The target is the exodeoxyribonuclease 7 small subunit from Lachnospiraceae, or possibly one domain of it: MIMDKEMSIEEAMQELTAVMEQLEEPSRPLEDSFTLYTRGMELVKLCNEKIDMVEKKLIVLNNEDPVR

The starting binder is an antibody Fv, numbered sequentially along each chain: VH: EVQLLQSGAELVRPGALVKLSCKASGFSITLRDIHWVKQRPEQGLEWFGWILPLSGNAIYDPKFQGKASITADTSSNTAYLQLSSLTSEDTAVYYCAGGKSPSSAMDYWGQGTSVTVSS VL: DVLMTQTPLSLPVSLGDQASISCRSSQSLLDGFGNNRLEWYLQKPGQSPKLLIYKGSNRASGVPDRFSGSGSGTDFTLKISRVEAEDLGVYYCFQALQPPLTFGGGTKLEIK

Predicted complex (target, then binder):
């Protein structure tokens, strides 16, 4: 079921680690390797989005009086 | 609190169909290979197959491919083993198993489901 | 299919003895990442199997260090340095390299 929208960065990192370990399975069918890789890329994107939100919050807190 | 909880014992007639369940708690099965293992009375362990729930694709021991169907439902965090055309040879305990590390061993096992096929 | 042969079939011991169980595969279990895809399990009477060793020599979480796995390729050994009563049961080796994945026939560790 879809939990990505409410997944924490810690949960996403744990899932990403699991994807990497699953890709090391020697008998993994090629189709499943592609599915795993695609999920890994989705998790990376989610992590980047969460990091970007933190950076934007830090910018707001540090720049209380915007120039111009 | 990681647990695989299997459905209850089954007493069935020859030719019947049963569907066994394996519900995980404390972890998500989505990225974990879930294995099914058979053990006939006083005999050894026999691997049936596994599934990657993320893809829904299962790999079977060819000896059981026409006998067994392995599926998973990630929304209920449950894996399933369906056995068809049951005979006395199918009387056994059936285990599900998986692990925290998807590429490693079966470090969590269900308690087993006893299936008895009576003539 | 990869055939897994365990010896001995039965291993009577006294408590405190060292025990050694052999597992041989019909083909190499070494994967392309350099890992031996060999596992050891213990099943006590009336219980589910329990993982002891994975990838040939790695102890699973909570497994005492008196258990050790060794070997490579086709020949693997499980050693128990000092057998305790809780160690009694049937030991299985398992190859996790090539479907169908296969168990050895088992070795029953029992008190003589």

The site spans two target helices and the loop between them, E25 to P29. Heavy-chain CDR-H1 and CDR-H3 meet the first helix around A18 and Q22, while CDR-H2 lies against D32, T35, L36 and R39 on the second. The light-chain loops reach the target from E24 to S27. All structures and binding outcomes here are computed, not measured.

Each candidate is built on and compared with the template, meaning the best design so far.

The first candidate combines heavy-chain D33P with light-chain R37Y and is predicted to bind worse. In the template, heavy-chain D33 forms a salt bridge with target R28, and light-chain R37 forms one with target E25. Neither replacement can keep its charge pair, which may explain the result. The candidate has no reliable modelled pose, however, and the two effects cannot be separated.

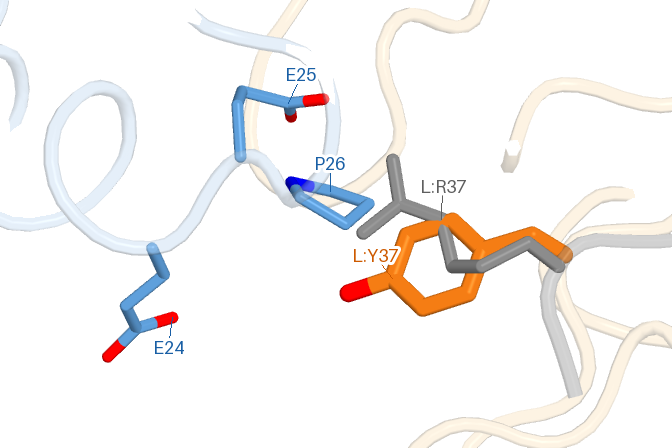
Light-chain R37Y beside target E24, E25 and P26, with the old side chain gray, the new one orange and the target's residues blue. Here and below, any dashes link polar atoms that lie close in one sampled model; the description keeps to bonds found in a majority of the models.

Heavy-chain N57D underperforms in silico. This CDR-H2 asparagine rests against target D32 and hydrogen-bonds to it. Aspartate has nearly the same shape, but trades a hydrogen-bond donor for a negative charge beside another. Repulsion is a reasonable inference, though the new pose is too uncertain to show it.

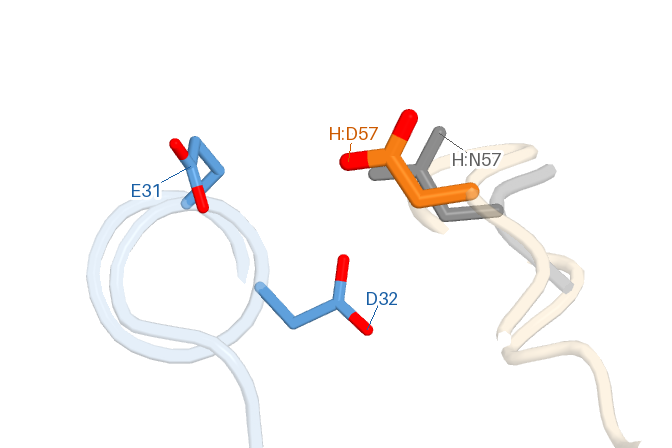
Heavy-chain N57D with target E31 and D32.

With light-chain P99R, the candidate is predicted to bind better and becomes the template. The CDR-L3 proline simply lies against target S27. Arginine keeps that contact, adds a hydrogen bond to the S27 backbone and extends to target P29. Its combination of reach and hydrogen-bond donors seems to suit this loop, whose backbone offers a polar partner.

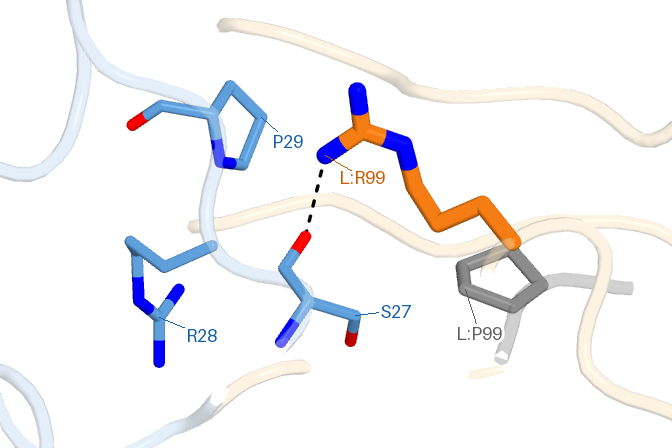
Light-chain P99R with target S27, R28 and P29.

Light-chain L97G leaves predicted binding about the same, so the template stays. The leucine covers target P26, whereas glycine only grazes P26 and S27. Next door, light-chain Q98 gains a backbone hydrogen bond to target S27. That bond may offset the lost packing, or the leucine may contribute little in the first place.

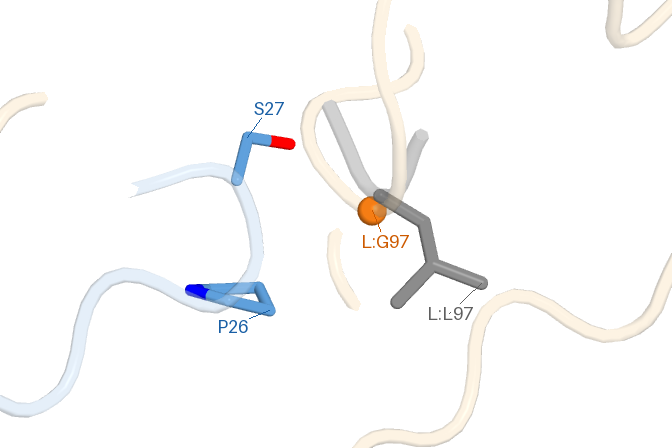
Light-chain L97G with target P26 and S27.

The candidate carrying heavy-chain L54S is predicted to bind far worse. From CDR-H2, the leucine spreads across T35, L36 and R39 on the target's second helix, but serine only brushes T35. Heavy-chain L31 also trades its contact with target V19 for one with R39. A small polar side chain apparently cannot replace the nonpolar surface that leucine buries here.

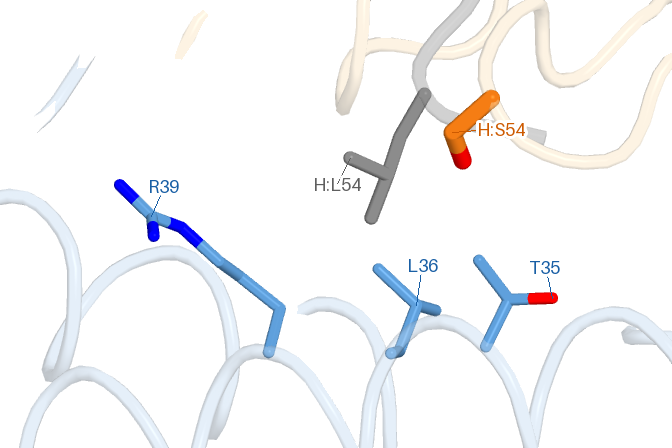
Heavy-chain L54S with target T35, L36 and R39.

Light-chain R99K underperforms the template in silico. Lysine keeps the positive charge and still touches target S27, but loses both the hydrogen bond to its backbone and the contact with target P29. Light-chain L97 gains a backbone bond to target S27, while light-chain D31 leaves target P26 and light-chain R37 loses its salt bridge. Arginine's longer reach and flat guanidinium group appear to matter beyond charge alone.

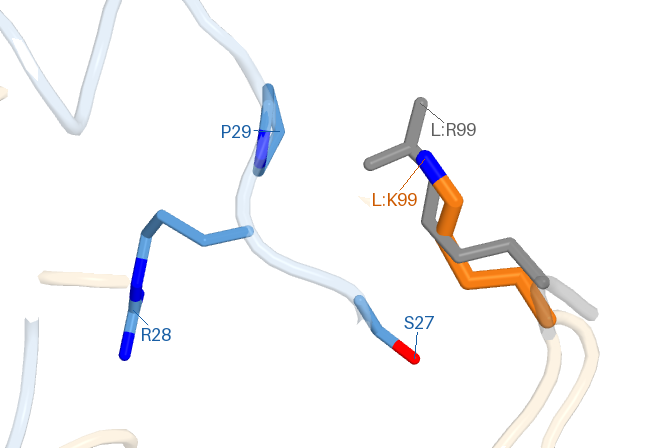
Light-chain R99K with target S27, R28 and P29.

Predicted binding is far worse with light-chain D31N. The CDR-L1 aspartate sits against target P26, while asparagine makes only glancing contact with P26 and E24. Light-chain R37 also loses the hydrogen bond it makes to the target E24 backbone in the template. The aspartate may help position that arginine, but the contacts do not fully explain so large a drop.

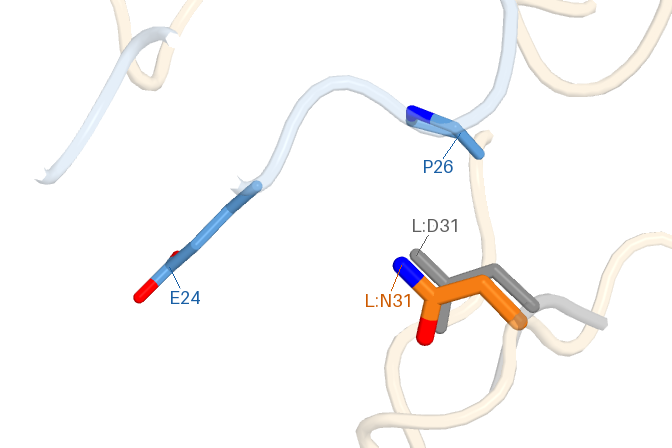
Light-chain D31N with target E24 and P26.

Pairing heavy-chain R32K with light-chain R99P gives a candidate that is predicted to bind worse. In CDR-H1, arginine and lysine both stay at the fringe of target Q22. The proline gives up the bond to the target S27 backbone and the reach to P29, and light-chain R37 again loses its bond to target E24. Undoing the earlier P99R gain could account for the result, leaving the effect of R32K unknown.

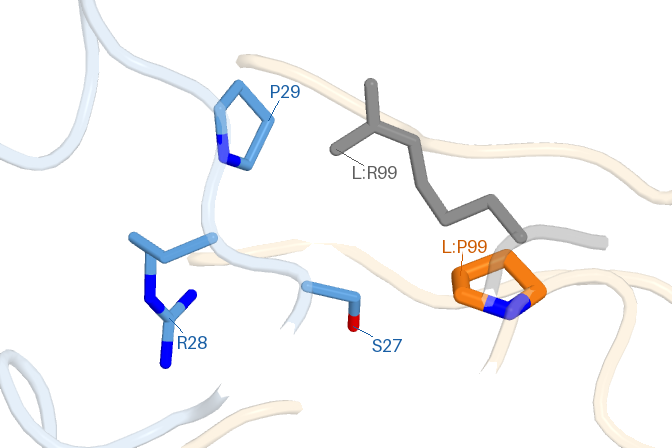
Light-chain R99P with target S27, R28 and P29.

Heavy-chain S55D underperforms by a wide margin in silico. The CDR-H2 serine hydrogen-bonds to target D32 and lies against T35. Aspartate hydrogen-bonds to T35 instead, but places its negative charge close to D32, and heavy-chain L54 loses contact with target R39. Together with N57D, this suggests that target D32 favors neutral donors around it and tolerates another acid poorly.

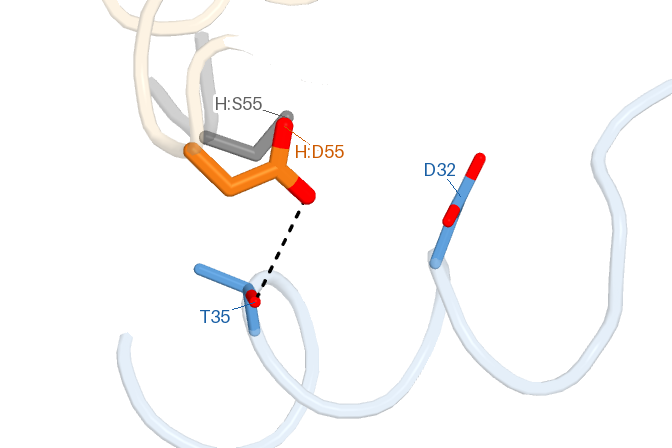
Heavy-chain S55D with target D32 and T35.

The heavy-chain L52G candidate is predicted to bind worse. Leucine at this CDR-H2 position fills the space against target D32 and L36, while glycine only skims R28 and D32. Heavy-chain W50 picks up a contact with target R28, and heavy-chain L31 loses target V19. Removing the side chain probably leaves a gap against the helix and may also loosen the binder's loop.

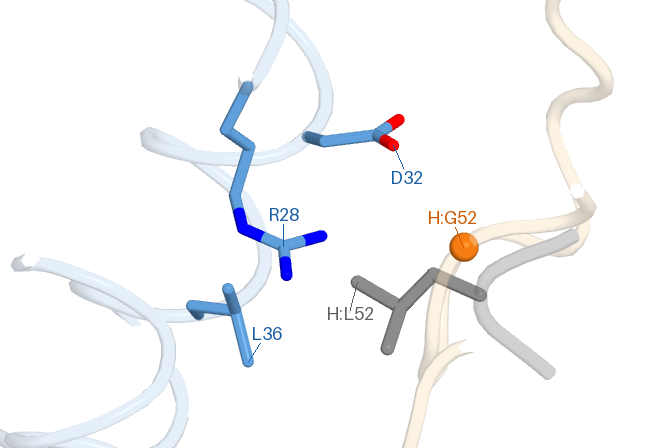
Heavy-chain L52G with target R28, D32 and L36.

Heavy-chain N57V and light-chain R99L together are predicted to bind far worse. Valine cannot make the asparagine's hydrogen bond to target D32 and settles against target E31. Leucine still touches target S27 but neither bonds to its backbone nor reaches P29. Light-chain D31 and R37 also lose contacts. Both substitutions remove a hydrogen-bonding side chain, a plausible cost, although their separate shares are unknown.

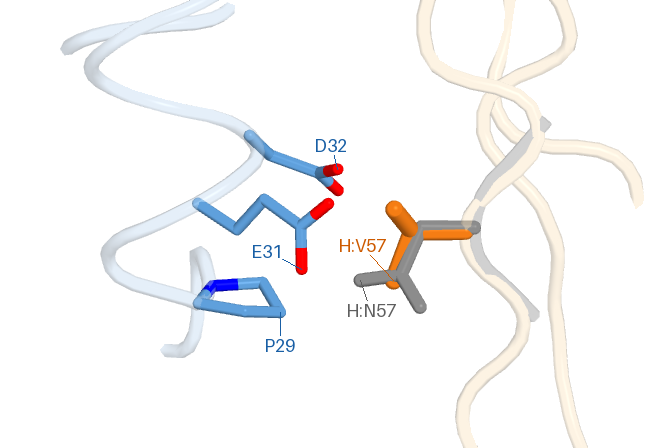
Heavy-chain N57V with target P29, E31 and D32.

A candidate with heavy-chain D33M and light-chain F33L greatly underperforms in silico. Methionine gives up the salt bridge to target R28 and sits only loosely near Q22, R28 and D32. In CDR-L1, leucine contacts target E24 as phenylalanine does. The lost charge pair is the more visible explanation, but a cost from the smaller light-chain residue cannot be excluded.

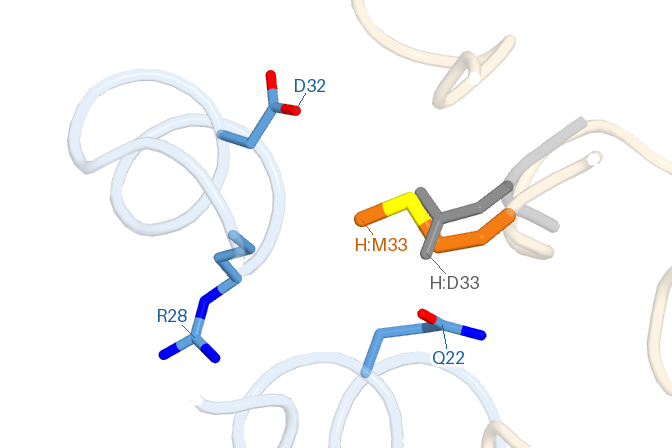
Heavy-chain D33M with target Q22, R28 and D32.

Heavy-chain D33E is predicted to bind far worse. Glutamate retains the salt bridge with target R28 and hydrogen-bonds to target Q22, so its own contacts do not explain the drop. Nearby, heavy-chain W50 shifts from target E25 to R28, and heavy-chain S104 comes against E25. The extra methylene may disturb a close fit, which would make length as important as charge at this position.

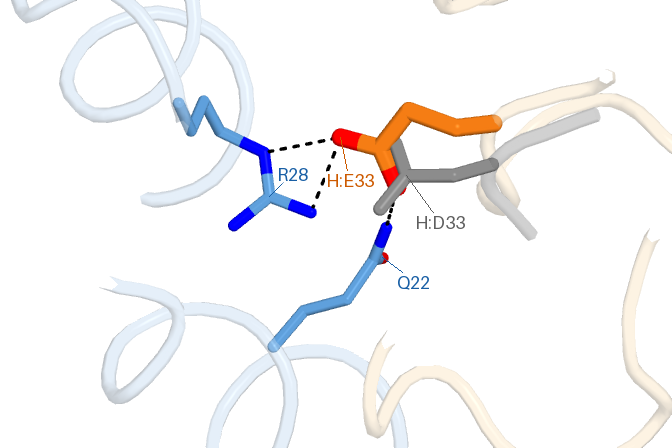
Heavy-chain D33E with target Q22 and R28.

Combining heavy-chain S104V with light-chain A96R makes little difference in silico, and the template is kept. In CDR-H3, valine loses the serine's hydrogen bonds to target Q22 and E25. In CDR-L3, arginine forms a salt bridge with target E25, which alanine hardly reaches, while light-chain R37 loses its bond to the target E24 backbone. Gains and losses may cancel, but neither substitution is tested alone.

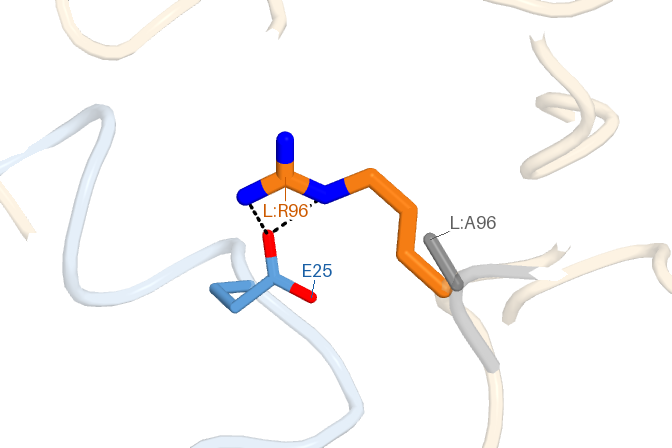
Light-chain A96R with target E25.

The candidate with heavy-chain R32Y and light-chain A96H outperforms the template in silico and replaces it. Tyrosine rests on target A18, which arginine only grazes. Histidine fills the space beside target E25 and hydrogen-bonds to it, and the backbones of light-chain H96, L97 and Q98 now bond to target S27. In exchange, light-chain R37 loses its salt bridge, light-chain F33 leaves target E24 and heavy-chain L54 leaves target R39. A ring over the small nonpolar A18 and a closer-fitting CDR-L3 could each help, so the credit belongs to the pair.

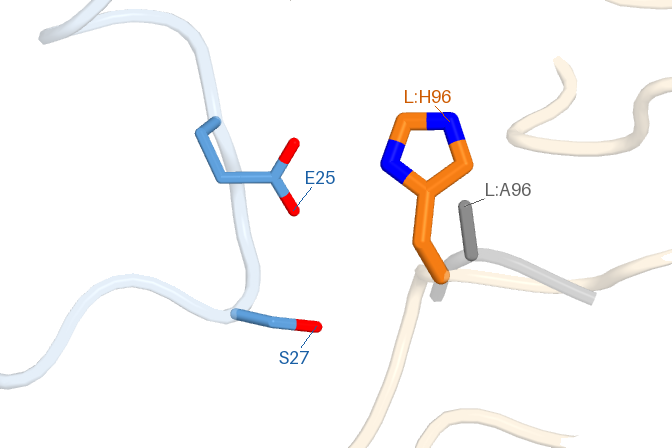
Light-chain A96H with target E25 and S27.

With light-chain L97M, predicted binding is essentially unchanged, and the leucine stays. Methionine also covers target P26, though the position's backbone bond to target S27 disappears. Heavy-chain L54 and light-chain F33 and R99 regain contacts, while light-chain D31 loses target P26. Along with the glycine result, this suggests that the side chain at light-chain position 97 is not critical.

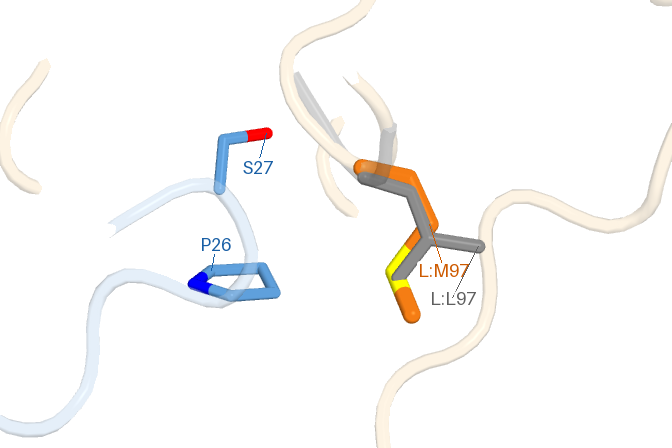
Light-chain L97M with target P26 and S27.

Heavy-chain T30E performs about as well as the template in silico and is not carried forward. The CDR-H1 threonine has only a faint contact with target M1. Glutamate forms a salt bridge with target R39, and heavy-chain L31 adds a contact with target A18. A charge pair at the edge of the site may gain little because water already solvates both partners well.

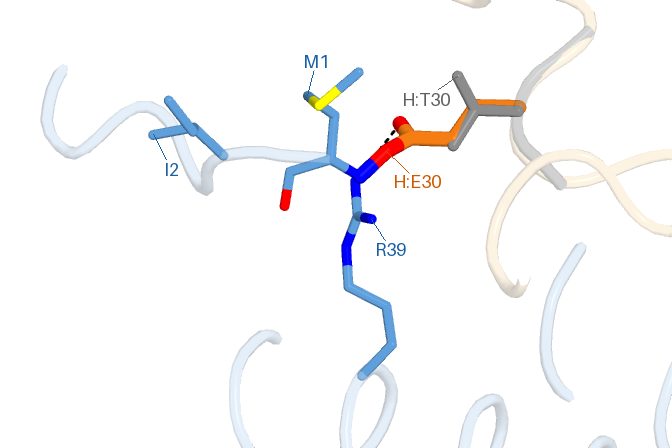
Heavy-chain T30E with target M1, I2 and R39.

Light-chain R37Y, this time on its own, is predicted to bind worse. Tyrosine keeps the contact with target P26 but loses the hydrogen bond to the target E24 backbone. Light-chain D31 comes away from target P26, and light-chain L97 and Q98 lose their backbone bonds to target S27. The arginine seems to help seat the light chain on this loop, even in a template where it makes no salt bridge.

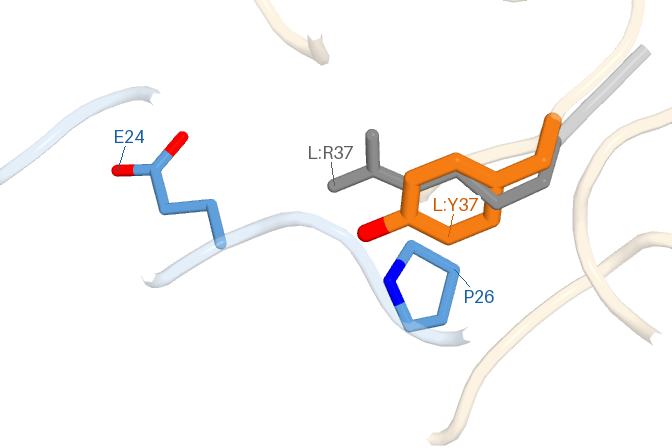
Light-chain R37Y with target E24 and P26.

The best design overall carries heavy-chain R32Y with light-chain A96H and P99R. It is predicted to bind far better than the starting antibody, and its modelled interface is moderately confident: VH: EVQLLQSGAELVRPGALVKLSCKASGFSITLYDIHWVKQRPEQGLEWFGWILPLSGNAIYDPKFQGKASITADTSSNTAYLQLSSLTSEDTAVYYCAGGKSPSSAMDYWGQGTSVTVSS VL: DVLMTQTPLSLPVSLGDQASISCRSSQSLLDGFGNNRLEWYLQKPGQSPKLLIYKGSNRASGVPDRFSGSGSGTDFTLKISRVEAEDLGVYYCFQHLQRPLTFGGGTKLEIK

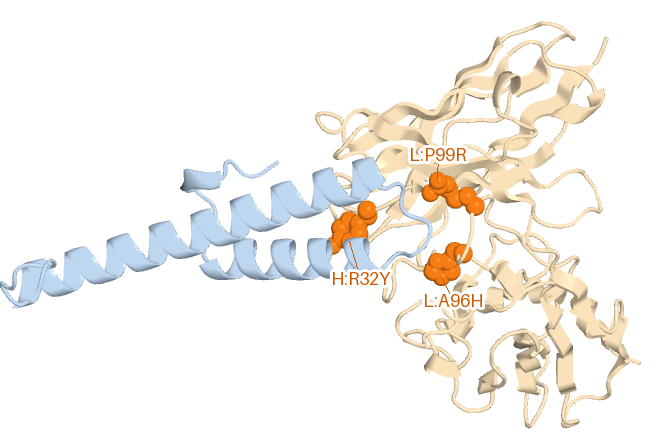
The whole final complex, with the target pale blue, the binder pale orange and the side chains that differ from the start shown as orange spheres.

On the target's second helix, the predictions favor nonpolar bulk next to neutral hydrogen-bond donors. Heavy-chain L52 and L54 cover target L36 and its neighbors, while heavy-chain S55 and N57 bond to target D32. Target R28 is best served by the short acid of heavy-chain D33. On the first helix, heavy-chain L31 lies against target E15 and V19, and heavy-chain Y32 against A18.

Along the target loop, the predictions favor side chains that can reach its backbone. Light-chain R99 bonds to target S27 and touches P29, while light-chain R37 bonds to target E24 and shares P26 with light-chain D31. Light-chain H96 supplies a donor for target E25, though its benefit is seen only together with heavy-chain Y32. Light-chain position 97 tolerates both glycine and methionine, and an added salt bridge from heavy-chain position 30 brings no clear predicted gain.

The changes to avoid, by these predictions, are placing an acid beside target D32, shrinking either CDR-H2 leucine, and replacing the light-chain arginines at 37 or 99. Close chemical relatives also call for caution, since heavy-chain D33E, light-chain D31N and light-chain R99K all underperform in silico.